Side chains at the interface of a minibinder and an arsenate reductase

The target is an arsenate reductase from Streptomyces. Its site combines helices and loops, with hydrophobic side chains lying among glycines and acidic residues.

Target sequence: MTFGPDCGCTITAAPGPVPVRLSRTRPAPEPGLEAWRRAPVACTLGGTELGERTERWRTLVGRAERREPIPDGLRLVFSSGAGLAAEVAALAAAEQSCCAFFDFTLRLAPDALQLDVRAPEGAAEMLADLFGVTA

Starting minibinder, 87 residues: GEEEKELKMRIVAFMYRRKLALALVKLKKYKPDGKKYLEKVRKEMKKFLDEKMEKYFGKNLDEELKKMKKELEELFEKYMKEEIKKQ

Backbone model:
């Protein structure tokens, strides 16, 4: 299904209304979005690629304005910006593809970029290890 | 439980592999004296692995855990020595 207006903040007249009902109640979590809880704790990246990935994470974490604990994980808050958002999204997607037990949520706000990283119970030290921070 | 043990084994292996990977990157980037660097990192990696194994499993390791520890140590030797040979 394709919706009409370009995402460039151009406002165009839509065809006759097709109502989209928005809800203010919290839906049940999508089961696929919780798959990280069941994923094997196994990473497919190795060798120098794993080391280079780790250096990139630690460099990125150094650019965060704030680091906060959250349930099951860590929240990194960055200044807003399309370039930084793209870098964070790409690194998170790459990490998730090789380490399915990590959960990444990226939230873009007008003046902030937020990355939440979560891991299975008992694996908090793995997050600290990834980011080079003290648990 | 057996599931909890499996998780702990994967956690220790994951952290070991990451630390080894960082050591490999340093070896590639800075090309230090290979023998001296290998000896230094071997000591550091052994200490790290001994400490994590004790933290997660206690002082008395069963045969499965001893096998995992040996496999990780062999992995270290393989990757480090292969990289030193390239230099």

The binder lays its first helix across the site, from the target's Val41 loop to the helix bearing Leu50 and Thr54, while its second helix reaches the target's Glu125. All structures and outcomes here come from computational prediction, and none is measured. Each mutant is built on and compared with the best design so far, the incumbent.

Q: If we put leucine in place of Ala21, do we lose predicted affinity?

A: Yes, it falls steeply. Ala21, on the binder's first helix, rests against the target's Leu50. The mutant cannot be placed reliably on the target, which suggests there is too little room for a bulky side chain.

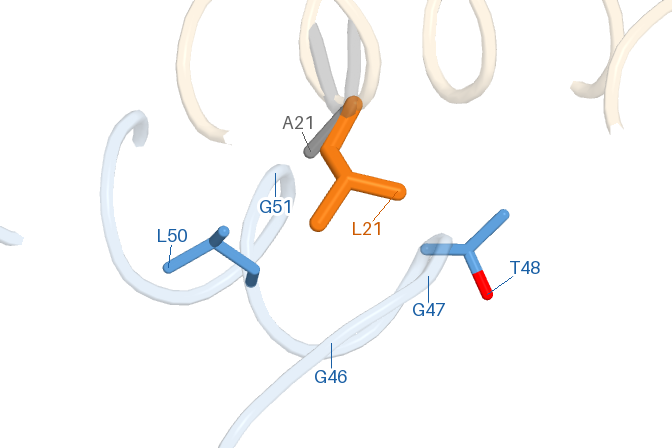
Leucine in place of Ala21, overlaid on the earlier pose, with the old side chain gray, the new one orange and target residues, including Gly47, Leu50 and Gly51, blue. These views use one predicted model apiece and draw its polar contacts as dashes; a bond that most other predictions lack is treated as absent in the text.

Q: Would methionine in place of Arg18 make a stronger or a weaker candidate?

A: Far weaker, by prediction. This first-helix arginine lies against the target's Leu50 and Leu130, hydrogen-bonds to Thr54 and forms salt bridges with Glu95 and Asp129. Methionine yields no dependable pose, plausibly because it offers a greasy chain without the charged tip.

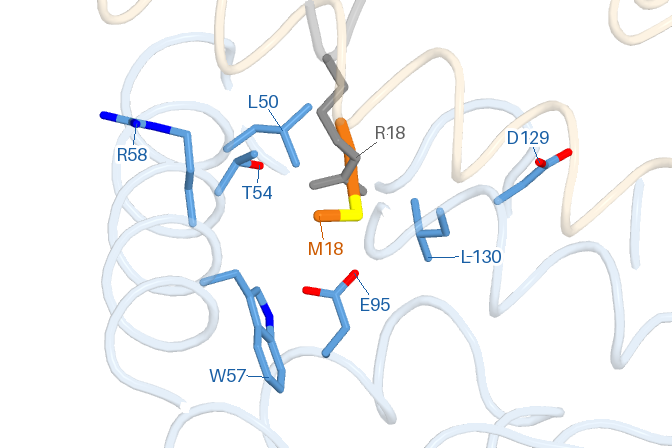
Methionine in place of Arg18, near the target's Thr54, Glu95 and Asp129.

Q: True or false: methionine in place of Phe14, with asparagine in place of Lys52, would outperform the incumbent.

A: False, it is predicted to underperform badly. The binder's Phe14 nestles among the target's Cys43, Phe101, Phe102 and Met126, while its second-helix Lys52 pairs with the target's Glu125. The mutant's placement is uncertain, and neither change can be blamed alone.

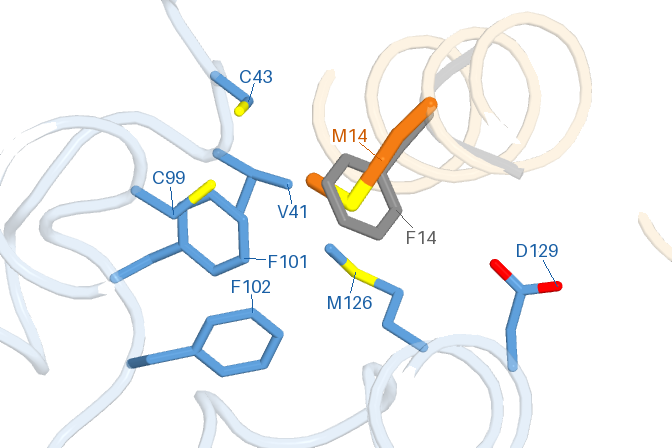
Methionine in place of Phe14, overlaid on the earlier pose beside the target's Phe101, Phe102 and Met126.

Q: True or false: with leucine in place of Arg10, modelled binding falls short of the incumbent's.

A: True, and by a long way. The binder's Arg10 leans on the target's Val41, whereas leucine meets Ala35 and Trp36 in a shifted pose. Along the same helix, Phe14 loses the target's Met126. Leucine seems less able to hold this end in position.

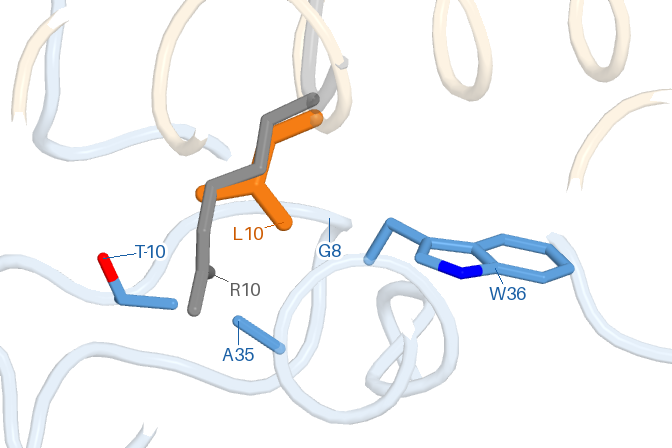
Leucine in place of Arg10 near the target's Ala35 and Trp36, with the old binder overlaid on the new pose.

Q: If we put glycine in place of Ala21, do we lose predicted affinity?

A: No, we gain a great deal, and this mutant becomes the incumbent. Alanine's contact with the target's Leu50 gives way to a faint brush with Gly47 and Gly51. The binder's Tyr79 now rests on the target's Gly47, and its Tyr56 on the target's Glu125. Given leucine's result, the likely reason is space: having no side chain may let the helices fit together more comfortably.

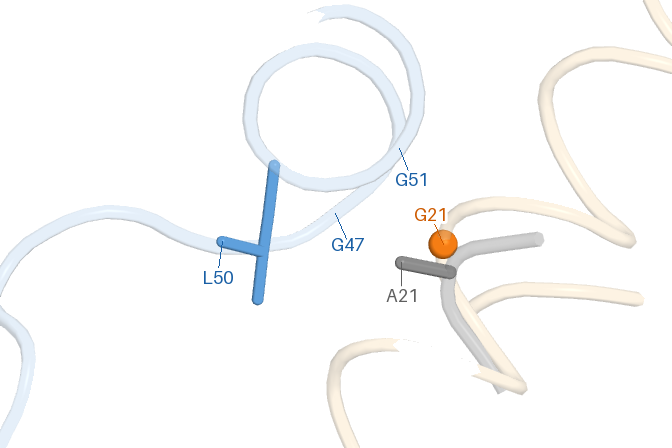
Glycine in place of Ala21, facing the target's Gly47, Leu50 and Gly51.

Q: Would phenylalanine in place of Val25 make a stronger or a weaker candidate?

A: Weaker, the prediction says. Both side chains meet the target's Gly51, Glu52 and Glu55, but other contacts rearrange, and the binder's Arg18 loses its hydrogen bond to the target's Thr54. The larger ring may nudge the first helix out of its seat.

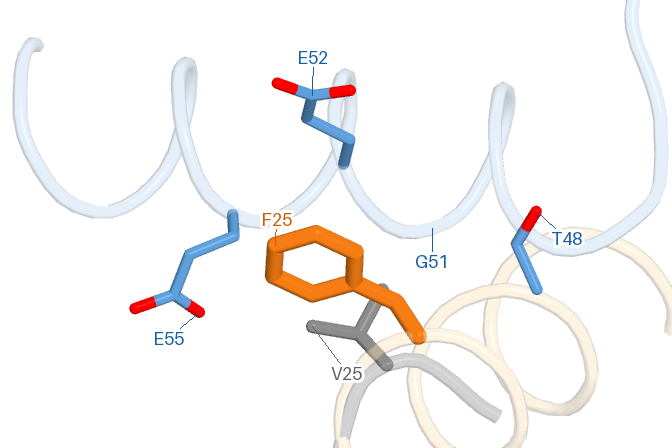
Phenylalanine in place of Val25, against the target's Gly51, Glu52 and Glu55.

Q: True or false: lysine in place of Leu7, with phenylalanine in place of Leu22, would outperform the incumbent.

A: False, it is expected to do far worse. On the first helix, position 7 gives up the target's Val41 and finds no lasting partner, while position 22 keeps the target's Glu55 but loses Thr54. The ring may fit poorly, though this mutant alone cannot separate the changes.

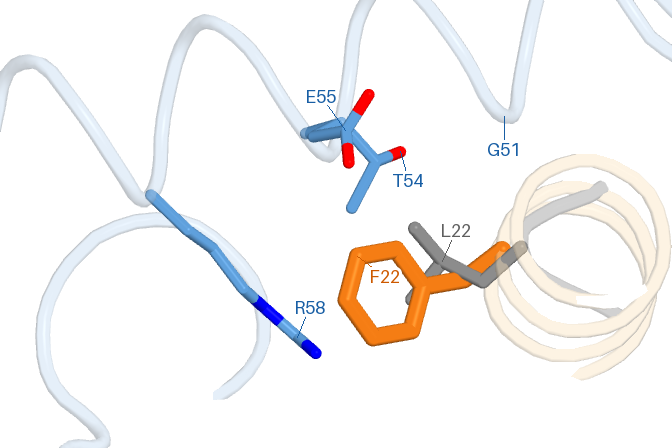
Phenylalanine in place of Leu22, beside the target's Thr54, Glu55 and Arg58.

Q: True or false: with only lysine in place of Leu7, modelled binding falls short of the incumbent's.

A: False; it is about as good. Lysine trades hydrophobic contact with the target's Val41 for a hydrogen bond to the backbone of Glu121. That points to the binder's Phe22, alone or in combination, as the previous mutant's problem. Ties are not carried forward, so Leu7 stays.

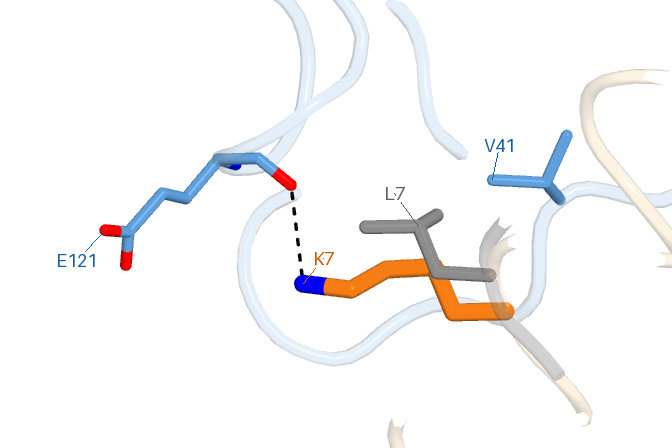
Lysine in place of Leu7, with the target's Val41 and Glu121.

Q: If we put tyrosine in place of Met15, do we lose predicted affinity?

A: No, it is roughly kept. This first-helix methionine lies against the target's Glu125 and Asp129. Tyrosine keeps both, adds Met126 and hydrogen-bonds to Asp129. The binder's Leu7 and Arg10 lose interactions with the target's Val41, however, so gains and losses may cancel.

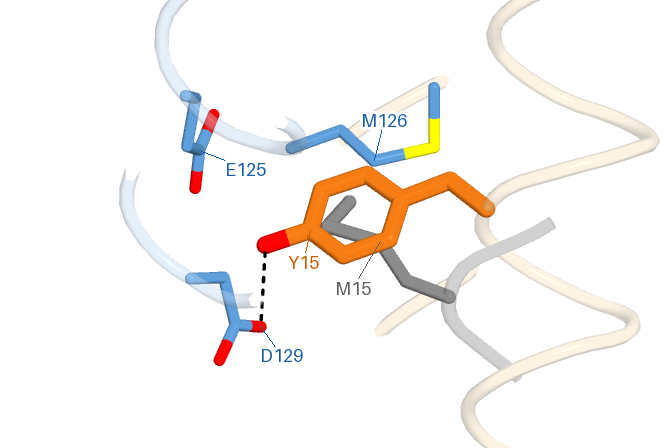
Tyrosine in place of Met15, beside the target's Glu125, Met126 and Asp129.

Q: Would lysine in place of Tyr56 make a stronger or a weaker candidate?

A: Neither; it is predicted to be about equivalent. From the second helix, tyrosine touches and hydrogen-bonds to the target's Glu125. Lysine forms a salt bridge there instead, but the binder's Lys55 loses its own, so the glutamate seems simply to swap partners.

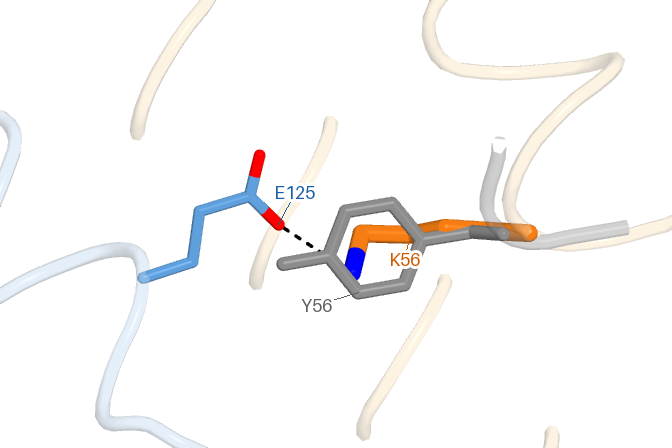
Lysine in place of Tyr56, next to the target's Glu125.

Q: True or false: asparagine in place of Glu83 would outperform the incumbent.

A: False, the two are expected to tie. Either residue on the binder's third helix only grazes the target's Thr48, so the negative charge probably matters little here.

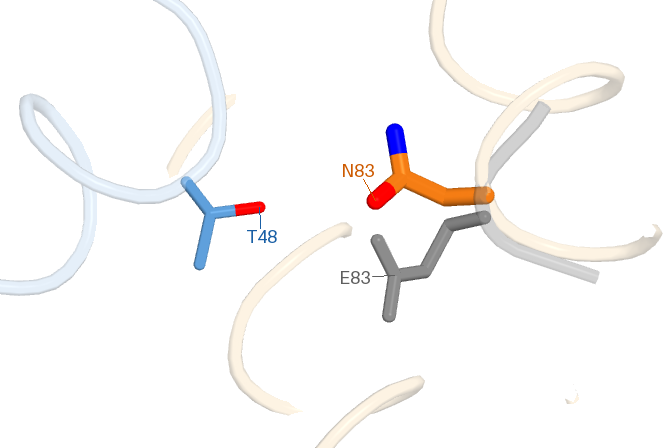
Asparagine in place of Glu83, near the target's Thr48.

Q: True or false: with serine in place of Tyr79, modelled binding falls short of the incumbent's.

A: False; it holds about level. The third-helix tyrosine rests on the target's Gly47, while the short serine keeps no consistent contact. This ring contact arrived with the binder's Gly21, but it looks unlikely to be the main source of that gain.

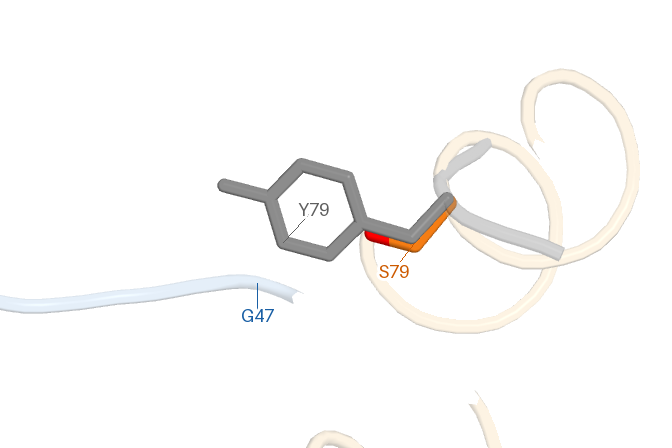
Serine in place of Tyr79, with the target's Gly47.

Q: If we put leucine in place of Lys52, do we lose predicted affinity?

A: No, it stays much the same. Lysine forms a salt bridge with the target's Glu125, and leucine has no stable partner. The binder's Lys55 and Tyr56 still engage that glutamate, which may make Lys52 redundant. This casts suspicion on Met14 in the earlier double mutant, although that one carried asparagine at position 52.

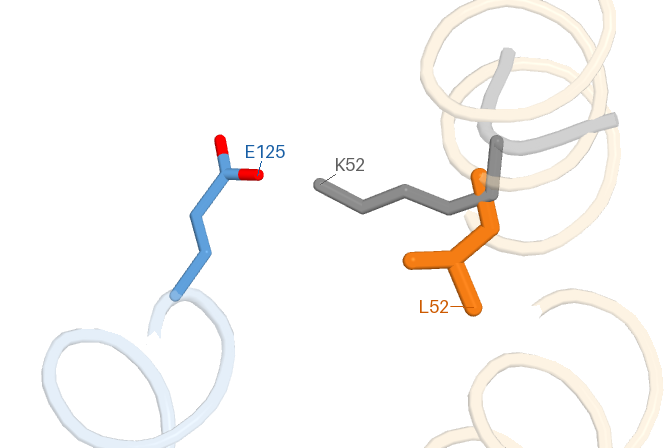
Leucine in place of Lys52, with the target's Glu125.

Q: Would asparagine in place of Tyr56 make a stronger or a weaker candidate?

A: Neither; the predictions are about even. Asparagine's small amide preserves the hydrogen bond to the target's Glu125 without the ring's packing. As with lysine here, a polar partner appears to be enough.

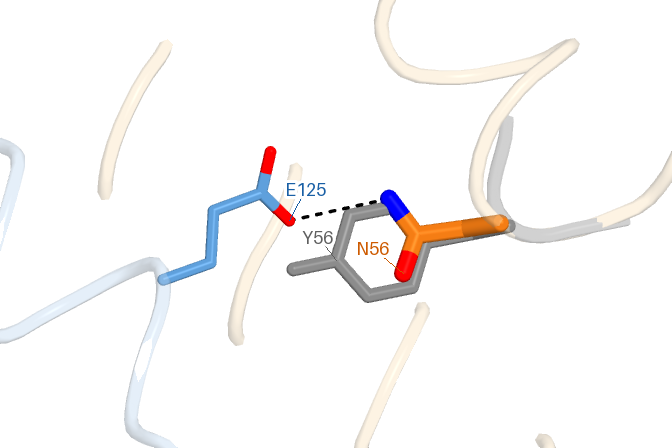
Asparagine in place of Tyr56, beside the target's Glu125.

Q: True or false: methionine in place of Arg18, now alongside Gly21, would outperform the incumbent.

A: False, it is predicted to fall far behind. In the incumbent, arginine still reaches the target's Thr54 and Glu95 while lying against Leu50 and Leu130. Methionine again leaves no trustworthy pose, so the benefit of the binder's Gly21 apparently cannot make up for losing arginine.

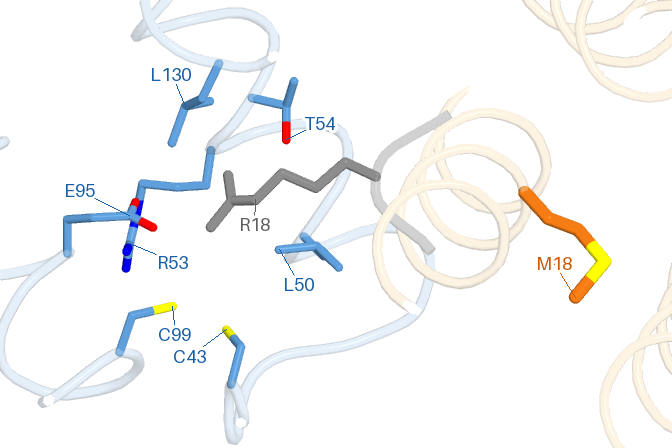
Methionine in place of Arg18, overlaid on the earlier pose among the target's Leu50, Thr54, Glu95 and Leu130.

Q: True or false: with glutamate in place of Arg18, modelled binding falls short of the incumbent's.

A: True, it is far poorer. Glutamate merely skims the target's Thr54 and Leu130, and the salt bridge to Glu95 is gone. The pose moves, bringing the binder's Glu3 to the target's Arg37. Repulsion from the target's Glu95 may contribute, but methionine's results suggest that losing the positive tip is damaging in itself.

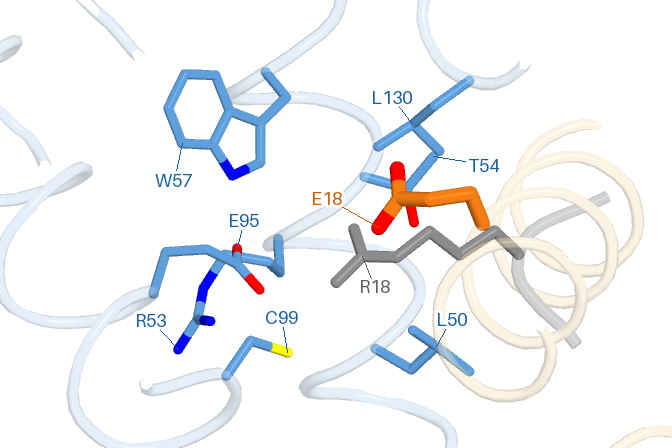
Glutamate in place of Arg18, near the target's Thr54, Glu95 and Leu130.

Q: If we put glutamine in place of Arg10 and histidine in place of Phe14, do we lose predicted affinity?

A: No, we gain it, and both changes enter the incumbent. Like arginine, glutamine touches the target's Val41 and hydrogen-bonds to its backbone, and it also reaches Pro40. Histidine keeps the target's Phe101 and Met126 while exchanging Phe102 for Val41. The smaller pair may fit this loop more snugly, but neither change can be credited separately.

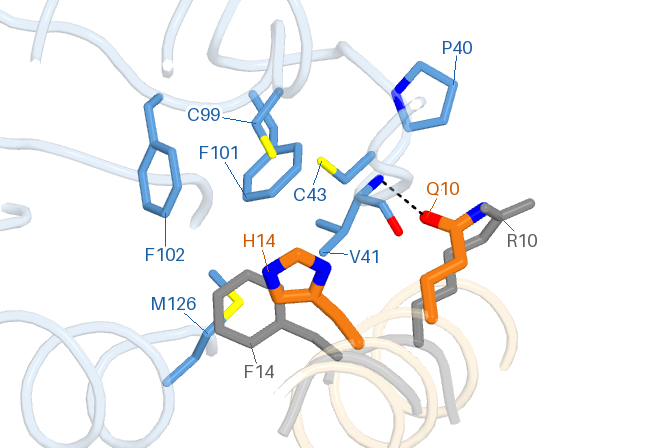
Glutamine in place of Arg10 and histidine in place of Phe14, with the target's Pro40, Val41, Phe101 and Met126.

The best design overall carries Gln10, His14 and Gly21. It is predicted to bind far better than the start, and its interface is modelled with confidence.

Final sequence: GEEEKELKMQIVAHMYRRKLGLALVKLKKYKPDGKKYLEKVRKEMKKFLDEKMEKYFGKNLDEELKKMKKELEELFEKYMKEEIKKQ

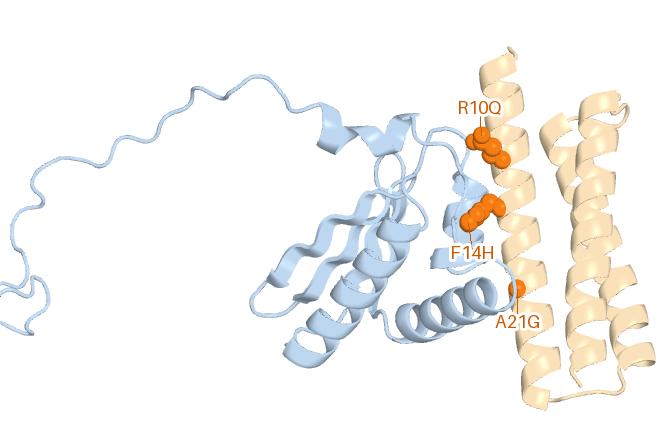
The whole final complex, with the target pale blue, the binder pale orange and side chains that differ from the start as orange spheres.

The predictions favor a binder whose first helix carries the interface. Position 18 wants arginine, with its stem against the target's leucines and its tip at Thr54 and Glu95; methionine and glutamate both fare badly. Position 21 does best as glycine, opposite the target's Gly47 and Gly51, and grows worse with added bulk. Nearby, the binder's Leu22 and Val25 are preferred to phenylalanine, though the evidence at 22 comes from a double mutant.

Toward the target's Val41 loop, the predictions favor a polar side chain at binder position 10 that can hydrogen-bond to backbone, together with a ring at 14. Glutamine with histidine is the best pair tried. Leucine at 10 is one to avoid, and methionine at 14 is suspect. Binder positions 7, 15, 52, 56, 79 and 83 tolerate the single changes tried, so they offer the most freedom around a core of arginine at 18 and glycine at 21.